# Reshaping a nanobody's interface with PtsN

The surface this nanobody covered on PtsN, the PTS IIA-like nitrogen regulatory protein of Pseudomonadota, was a helical stretch of mixed hydrophobic and acidic side chains, together with the neighboring strands. All structures and binding outcomes here were computer predictions, not measurements.

Target sequence: MLLSDLLSLDRVLPNVRANSKKRLLELISEELVRNDESLNSREIFESLCARERLGSTGLGNGVAIPHGRISENATVQAIFVKLSKPLAFDAQDGKPVDLLFALVVPQNCSSDHLKLLSQVAEQFSDPQLLSQIRNSDEPAELLELLSGTQH

Starting nanobody: QVQLVESGGGLAKPGGSLRLSCVATGTLSSGKRMGWYRQAPGKDRELVAEIFATGGTKYADSVKGRFTISRDDAKNAVYLQMSDLKSEDTAVYYCNIRQIVVIDFDLTTYPYWGQGTRVTVSS

Predicted complex (target, then binder):
């Protein structure tokens, strides 16, 4: 499953501003439902927060991968957010976060959905990729970088 | 159970070449970071080279331009081509594979280390 299968241009948000982790997760939840009335932003927000309470999803190097579960009738939802100012996220390395990839999966998620989480985390461990992402504010460019296309 | 088997170490003269290989046995997920570290007698272990899931690479300054890391994901293997060897390259070289897996909807990083292969560069 390719990241390009999960992200559309309107799910790549450069220059987002949020003053707290909770507010950021709320904004993410609102954006995920913007064009899909079958989704419930409160449900998504509560799920993202519930997962975050078990331990920060901040991986280090300014990256976080917020994730959660929603009803088994929903499809996988993803969104990429680049913050205009880094935000404290309680990441393992103590550094603030400016890059977030949020993933919400059905309650009965398959091993393929879990592999996607690990694949995203592994891609975001490459410092050259992170530098390219940080040097771009164009959603189309960002989407290409996130899909593994070399430019 | 994952086991890493290094090979290709040995004795070389200055200016010579060696190719190190590391093959993992057991079950590994896709999308992993692989690398080579080394430890000279009396010194701390240091990074030599790593290759990321993206194919991107990073090298220690002391080996840049002389060593090349590569990977073969079908064989779960990582290689280090060492050229223009110097006496300062004498060390035990360790293969490292790190993978991120999901356990109970949580991301966990598992490092795996080989036993090491000795490289000696002497005139």
């Amino acid at each position: 499953m390719l990241l390009s299968d999960l992200l559309s241009l309107d799910r790549v948000l450069p220059n987002v501003r949020a003053n707290s982790k909770k507010r950021l997760l709320e904004l993410i939840s609102e954006e995920l439902v913007r064009n899909d009335e079958s989704l419930n932003s409160r449900e998504i927000f509560e799920s993202l927060c519930a997962r975050e309470r078990l331990g920060s999803t901040g991986l280090g190097n300014g990256v976080a991968i917020p994730h959660g579960r929603i009803s088994e009738n929903a499809t996988v939802q993803a969104i990429f957010v680049k913050l205009s100012k880094p935000l404290a996220f309680d990441a393992q390395d103590g550094k603030p976060v400016d890059l977030l990839f949020a993933l919400v999966v059905p309650q009965n998620c398959s091993s393929d959905h879990l592999k996607l989480l690990s694949q995203v985390a592994e891609q975001f461990s490459d410092p050259q990729l992170l530098s390219q992402i940080r040097n771009s504010d164009e959603p189309a460019e960002l989407l290409e970088l996130l899909s593994g296309t070399q430019h | 159970q994952v086991q890493l088997v290094e090979s290709g170490g040995g004795l070389a003269k200055p200016g010579g070449s060696l190719r190190l290989s590391c093959v993992a046995t057991g079950t590994l997920s896709s999308g992993k970071r692989m690398g080579w570290y080394r430890q000279a007698p009396g010194k701390d272990r240091e990074l030599v080279a790593e290759i990321f899931a993206t194919g991107g690479t990073k090298y220690a300054d002391s080996v840049k331009g002389r060593f090349t890391i590569s990977r073969d994901d079908a064989k779960n293997a990582v290689y280090l081509q060492m050229s223009d060897l110097k006496s300062e390259d004498t060390a035990v070289y360790y293969c490292n594979i790190r993978q991120i897996v999901v356990i109970d909807f949580d991301l966990t990083t598992y490092p795996y280390w080989g036993q090491g292969t000795r490289v000696t560069v002497s005139s």

Numbering is sequential along each chain, not an antibody scheme. Every swap was made in the nanobody, and "the parent" means the best design going into a round.

## Round 1

Gly56→Asn + Ile100→Tyr + Tyr110→Glu was a predicted gain for binding and became the parent. In CDR2, Gly56 had only grazed target Asp126, whereas Asn hydrogen-bonded to it and also lay against target Gln128. In CDR3, Tyr100 kept the contacts with target Ala121 and Glu122, adding packing and a backbone hydrogen bond at Ser118. Position 110 made no lasting contact either way, so the other swaps were the likelier contributors.

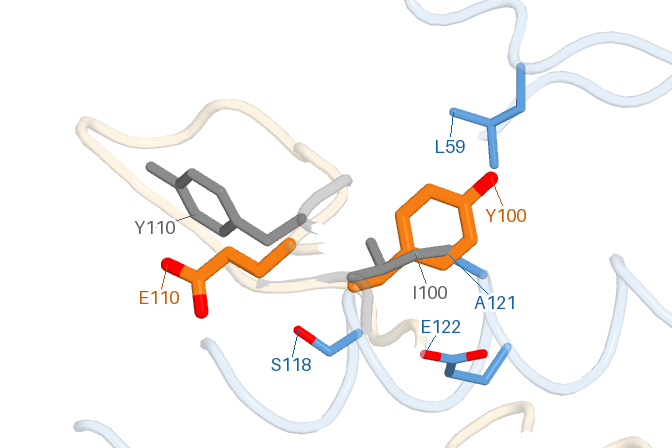
Ile100→Tyr + Tyr110→Glu, old side chains gray and new ones orange, with target Ser118, Ala121 and Glu122 in blue. In every panel, a dashed line is a polar contact in that particular model; only those that persist from model to model count as bonds in the text.

## Round 2

The predicted effect of Thr54→Leu + Thr57→Asn + Phe105→Leu on binding was severely detrimental, and the variant could not be placed reliably. In the parent, Phe105 had nestled among target Arg51, His67, Gly68, Arg69, Val105, Leu114 and Leu117, a pocket leucine might underfill. Leu54 also lacked threonine's hydroxyl for bonding to target Asp126, while Thr57 had made a backbone hydrogen bond with target Gln128.

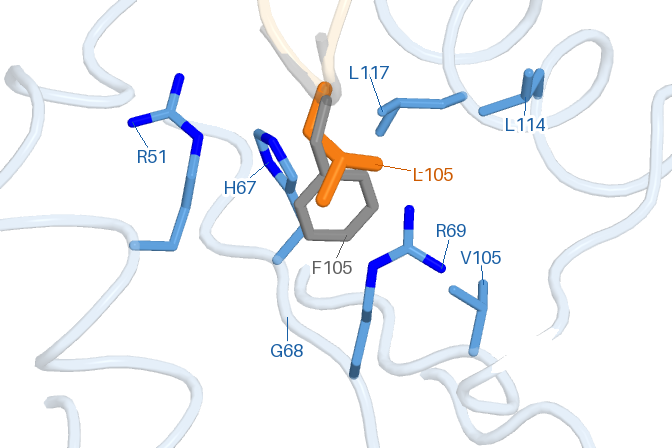
Phe105→Leu with target Arg51, His67, Arg69 and Leu114.

## Round 3

The modelled effect of Asn56→Thr + Phe105→Glu + Leu107→Phe on binding was strongly negative. No dependable complex emerged. A carboxylate probably suited Phe105's partly hydrophobic pocket poorly, but Leu107's fit against target Ile65, Leu117 and Ala121 and Asn56's bond to target Asp126 were also at stake.

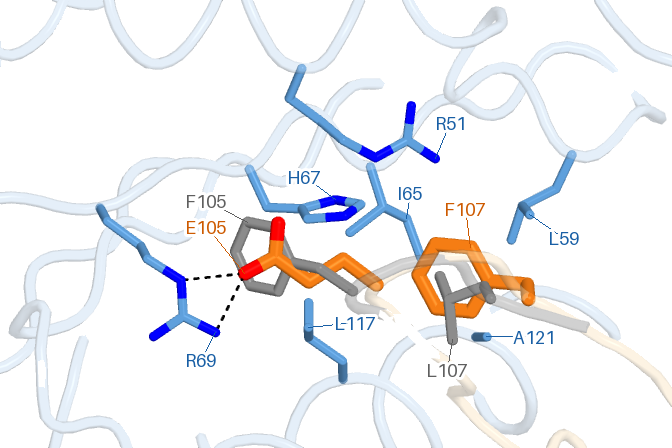
Phe105→Glu + Leu107→Phe with target Arg51, Ile65, His67 and Leu117.

## Round 4

Variant Asn56→Tyr + Arg98→His showed a large loss in predicted affinity. Tyr56 lay across target Asp126, Pro127 and Gln128 but lost asparagine's hydrogen bond. Position 98 only brushed target Glu122 before and after, making that missing bond the more visible suspect.

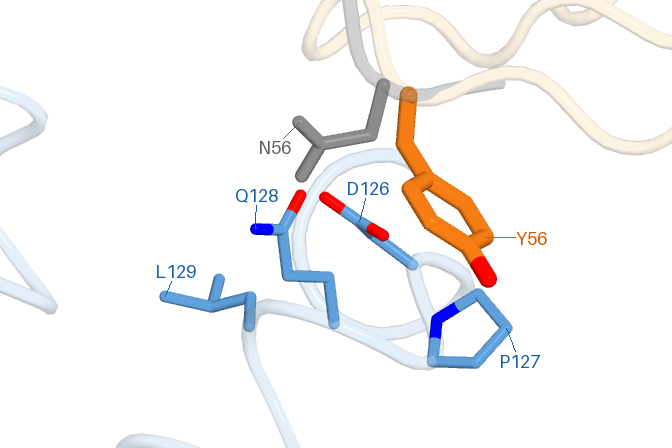
Asn56→Tyr with target Asp126, Pro127 and Gln128.

## Round 5

For Phe52→Leu + Asp106→Leu + Leu107→Met, the computed verdict was highly detrimental. The swaps removed a ring resting on target Ser125, Asp126 and Pro127, a salt bridge to target Arg51, and the branched side chain beside target Ile65. With the variant's placement uncertain, their costs could not be separated.

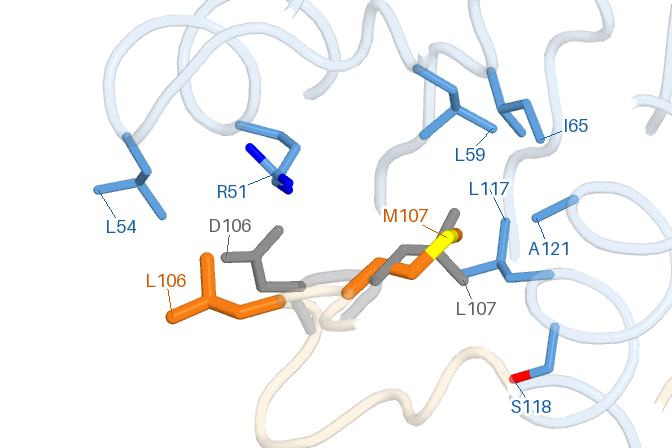
Asp106→Leu + Leu107→Met with target Arg51, Ile65 and Leu117.

## Round 6

Asp106→Ile + Thr109→Ala was a gain for predicted binding and was carried forward. Ile106 gave up the salt bridge and merely skimmed target Arg51, while position 109 stayed off the interface. Elsewhere, the nanobody's Arg98 gained a salt bridge to target Glu122 and a hydrogen bond to target Ser125, which may have compensated.

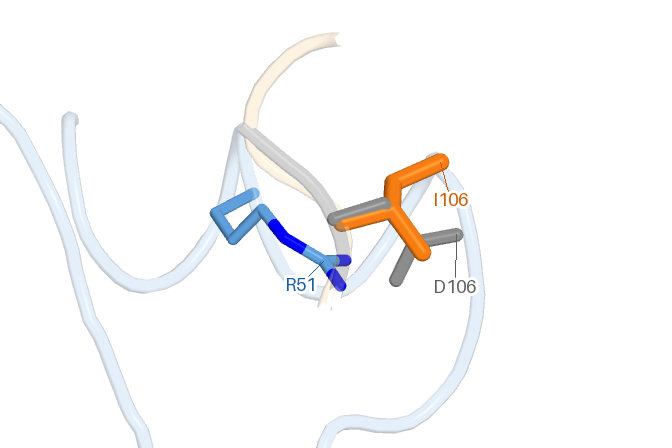
Asp106→Ile with target Arg51.

## Round 7

The modelled effect of Ala53→Gly + Pro111→Asp on binding was favorable, and both swaps were kept. Gly53 lost alanine's packing on target Glu122, and position 111 had no stable contact in either form. The nanobody's Ser29 now hydrogen-bonded to that glutamate, while its Arg98 lost the recently gained bonds. The loops may have resettled, but the contacts did not clearly explain the gain.

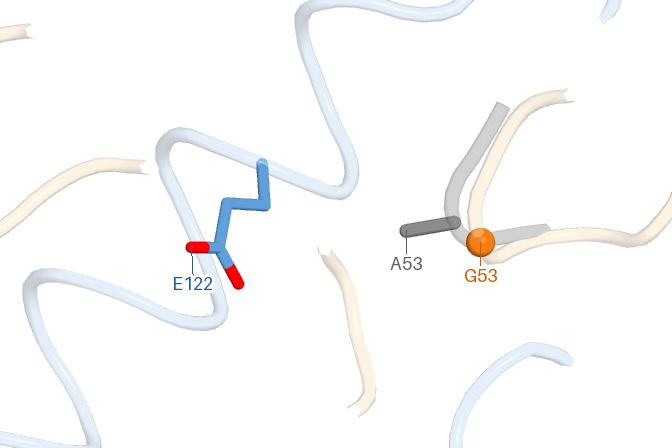
Ala53→Gly with target Glu122.

## Round 8

The predicted effect of Val101→Ile + Ile103→Pro + Thr108→Ile on binding was about neutral, so the parent stayed. Position 101 still just grazed target Ser118, and positions 103 and 108 remained uninvolved. The nanobody's Phe105 traded packing on target Arg51 for Leu117, and its Thr54 slipped off target Thr149.

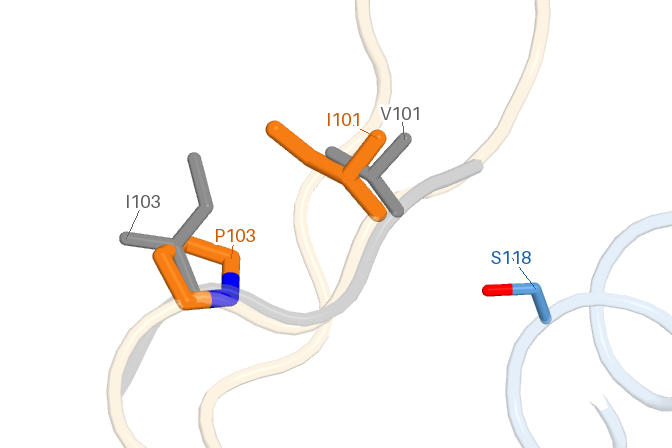
Val101→Ile + Ile103→Pro with target Ser118.

## Round 9

Variant Thr54→Ile + Leu107→Phe showed a steep loss in computed affinity and had no trustworthy bound structure. Isoleucine could not supply threonine's side-chain hydrogen bond to target Asp126. Phenylalanine may also have crowded the space Leu107 had filled among target Leu59, Ile65, Leu117 and Ala121.

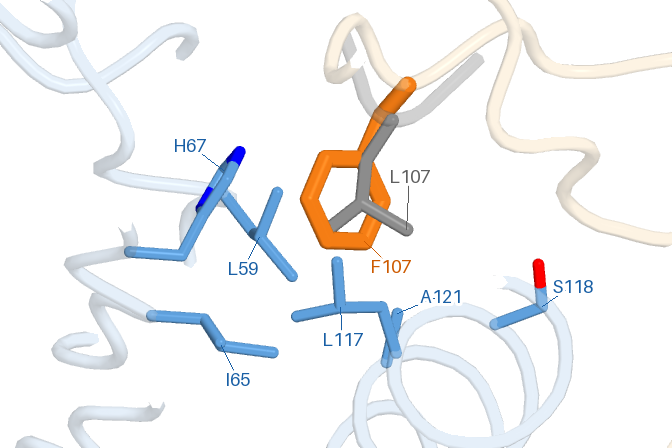
Leu107→Phe with target Leu59, Ile65, Leu117 and Ala121.

## Round 10

For Asn56→Ile + Phe105→Tyr, the predicted verdict was severely detrimental, with the binding geometry unresolved. The parent's Asn56 had hydrogen-bonded to target Asp126 and Gln128, which an aliphatic side chain cannot do. Tyrosine's extra hydroxyl may have fitted Phe105's pocket badly too, though it was never tested alone.

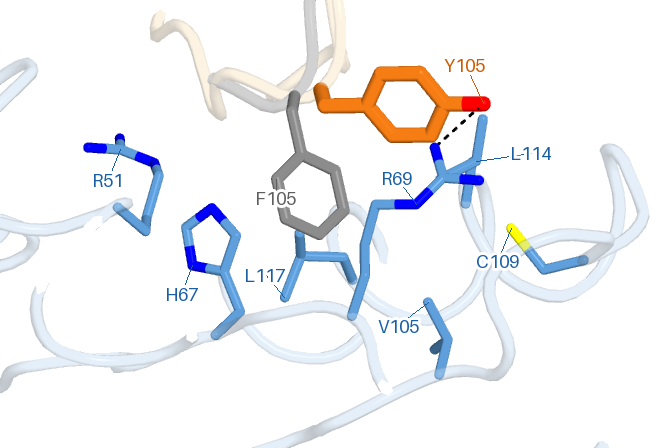
Phe105→Tyr with target His67, Arg69, Val105 and Leu114.

## Round 11

Ser29→Arg + Phe52→Arg + Ile106→Thr was a major loss for modelled binding. Arg52 formed salt bridges with target Glu122 and Asp126 and hydrogen-bonded to Ser125, but lost the ring's packing on target Ser125 and Pro127. Arg29 dropped serine's bond to target Glu122 and sat near the like-charged target Lys115. Position 106 stayed marginal.

The nanobody's Tyr100 also lost its backbone bond to target Glu122, and its Thr54 left target Thr149. The new charge pairs apparently could not offset all this.

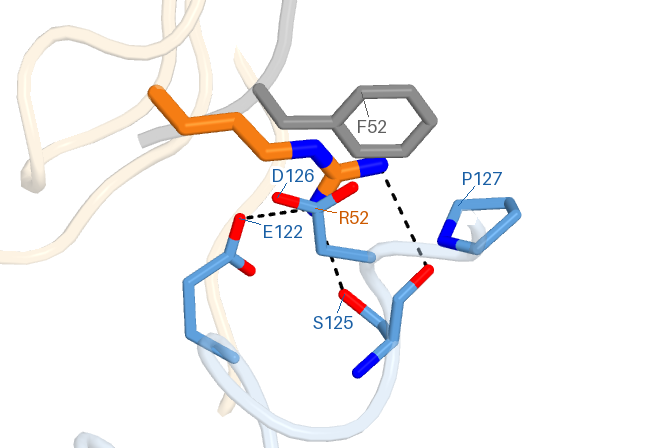
Phe52→Arg with target Glu122, Ser125, Asp126 and Pro127.

## Round 12

The computed effect of Ser30→Pro + Lys32→Tyr + Val101→Ile on binding was detrimental. Pro30 gained contact with target Lys115, while positions 32 and 101 stayed peripheral. The nanobody's Tyr100 stopped packing against target Ser118, a possible but unproven cause.

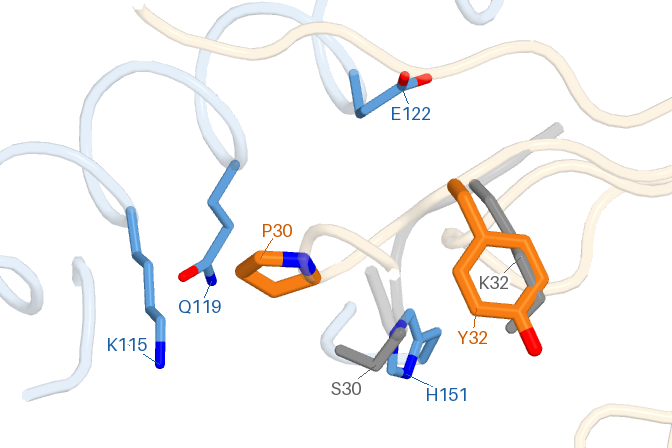
Ser30→Pro + Lys32→Tyr with target Lys115, Gln119 and Glu122.

## Round 13

The predicted effect of Tyr100→Pro + Val102→Thr on binding was sharply negative, and no convincing arrangement was found. Proline lacks a backbone NH and restricts loop shape, which could have upset Tyr100's backbone bonds to target Ser118 and Glu122. Threonine put a hydroxyl where Val102 had met target Leu114 and Leu117.

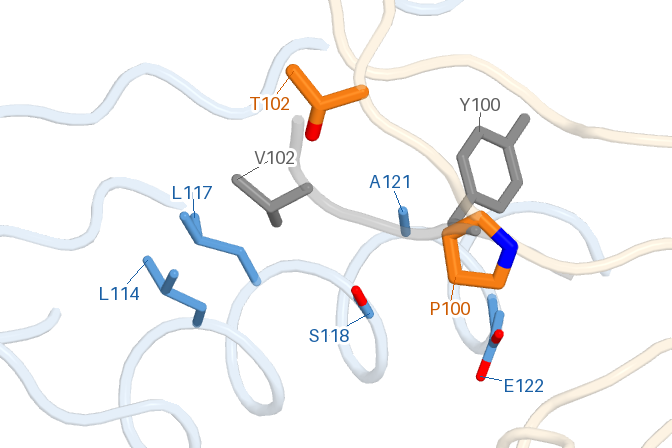
Tyr100→Pro + Val102→Thr, overlaid on the parent's pose, with target Leu114, Leu117, Ser118 and Glu122.

## Round 14

Variant Val102→Ile + Phe105→Val + Leu107→Phe showed a large loss in modelled affinity, and its position on PtsN was uncertain. These sites all stayed hydrophobic, but position 105 shrank while the others grew. The surface around target Ile65, Leu114 and Leu117 therefore seemed to need the matching shape as well as nonpolar chemistry.

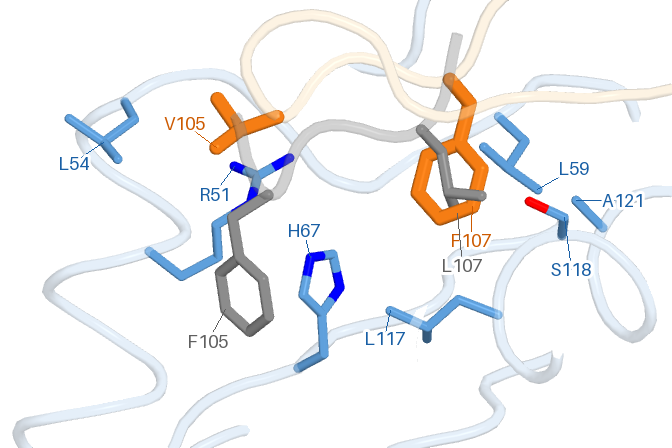
Phe105→Val + Leu107→Phe with target Leu59, His67, Leu117 and Ala121.

## Round 15

For Thr54→Val + Asn56→Gly + Tyr100→Trp, the computed verdict was strongly detrimental. Trp100 kept the backbone bonds, reached target Leu59 and hydrogen-bonded to target Ser125. However, Val54 touched target Asp126 without bonding, and Gly56 hardly reached target Gln128. Losing CDR2's hydrogen bonds probably outweighed anything tryptophan added.

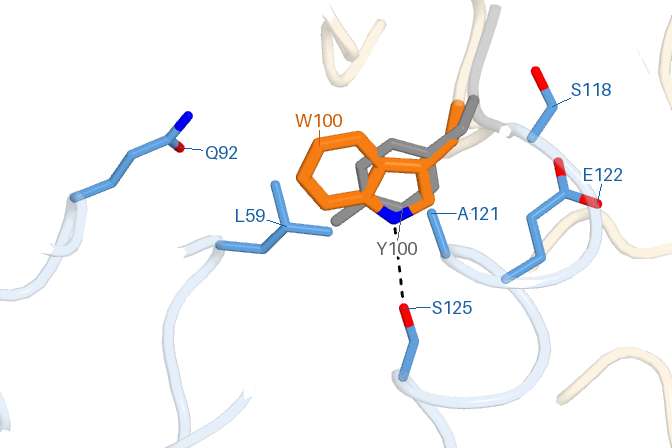
Tyr100→Trp with target Leu59, Ser118, Glu122 and Ser125.

## Round 16

Phe52→Leu + Val101→Ala + Ile106→Tyr was a heavy loss for predicted binding and left no reliable complex to inspect. Val101 and Ile106 had been fringe contacts, so suspicion fell mainly on removing Phe52's flat ring from target Ser125, Asp126 and Pro127.

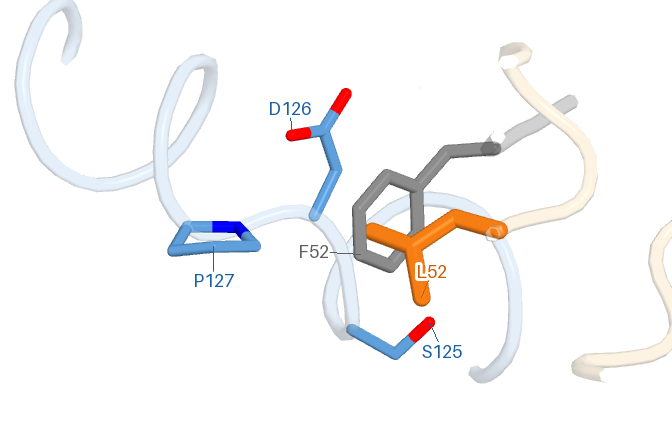
Phe52→Leu with target Ser125, Asp126 and Pro127.

## Round 17

The modelled effect of Gly31→Tyr + Ile106→Trp on binding was unfavorable. Both positions had been marginal. Tyr31 now lay against target Gln119, Glu122 and Gln123 and hydrogen-bonded to Gln150, while Trp106 covered target Arg51, Leu54 and Gly55. The nanobody's Phe105 lost its packing on that arginine, so the added bulk may have disturbed a more useful contact.

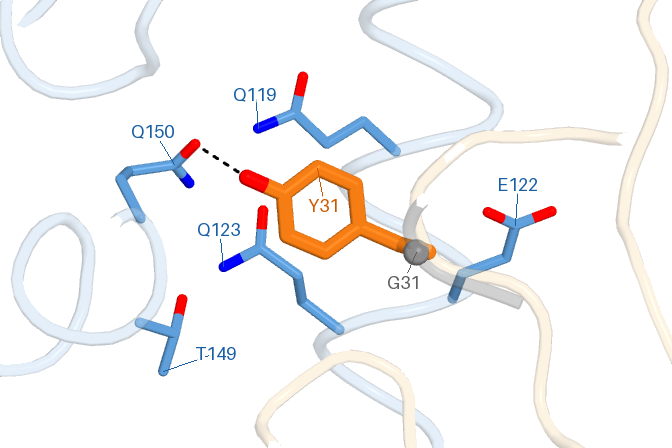
Gly31→Tyr with target Gln119, Glu122, Gln123 and Gln150.

## The best design and what PtsN wants

The round 7 design finished best, with far better predicted binding than the start. It carried Ala53→Gly + Gly56→Asn + Ile100→Tyr + Asp106→Ile + Thr109→Ala + Tyr110→Glu + Pro111→Asp.

Final nanobody: QVQLVESGGGLAKPGGSLRLSCVATGTLSSGKRMGWYRQAPGKDRELVAEIFGTGNTKYADSVKGRFTISRDDAKNAVYLQMSDLKSEDTAVYYCNIRQYVVIDFILTAEDYWGQGTRVTVSS

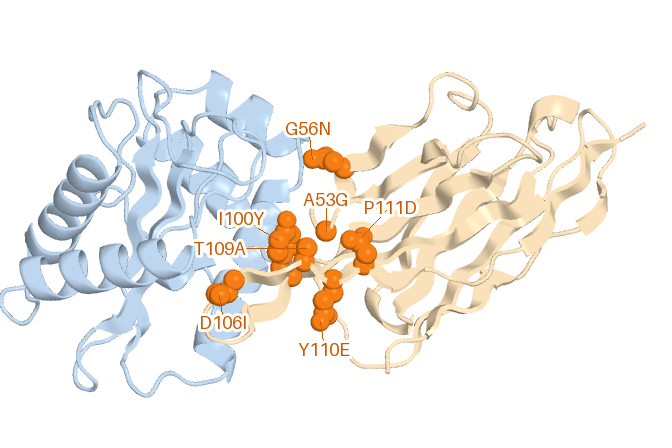
The final complex, with PtsN pale blue, the nanobody pale orange and side chains that differ from the start as orange spheres.

Because swaps always came in groups, individual preferences remained inferences. In CDR3, the predictions favored closely fitted hydrophobic side chains: Phe105 in the pocket by target His67, Val102 against target Leu114 and Leu117, and Leu107 by target Leu59 and Ile65. Tyr100 added packing and backbone bonds along the helix at target Ser118 and Glu122. In CDR2, they favored an aromatic Phe52 over target Pro127 and small polar Thr54 and Asn56 bonding to target Asp126. CDR1's small Ser29 bonded to target Glu122.

The predictions went against variants that resized the hydrophobic anchors or made them polar, stripped CDR2's hydrogen bonds, put proline at nanobody position 100, or added bulk to CDR1, including a positive charge near target Lys115. The salt bridge to target Arg51 appeared dispensable, and extra contacts alone did not ensure better predicted binding.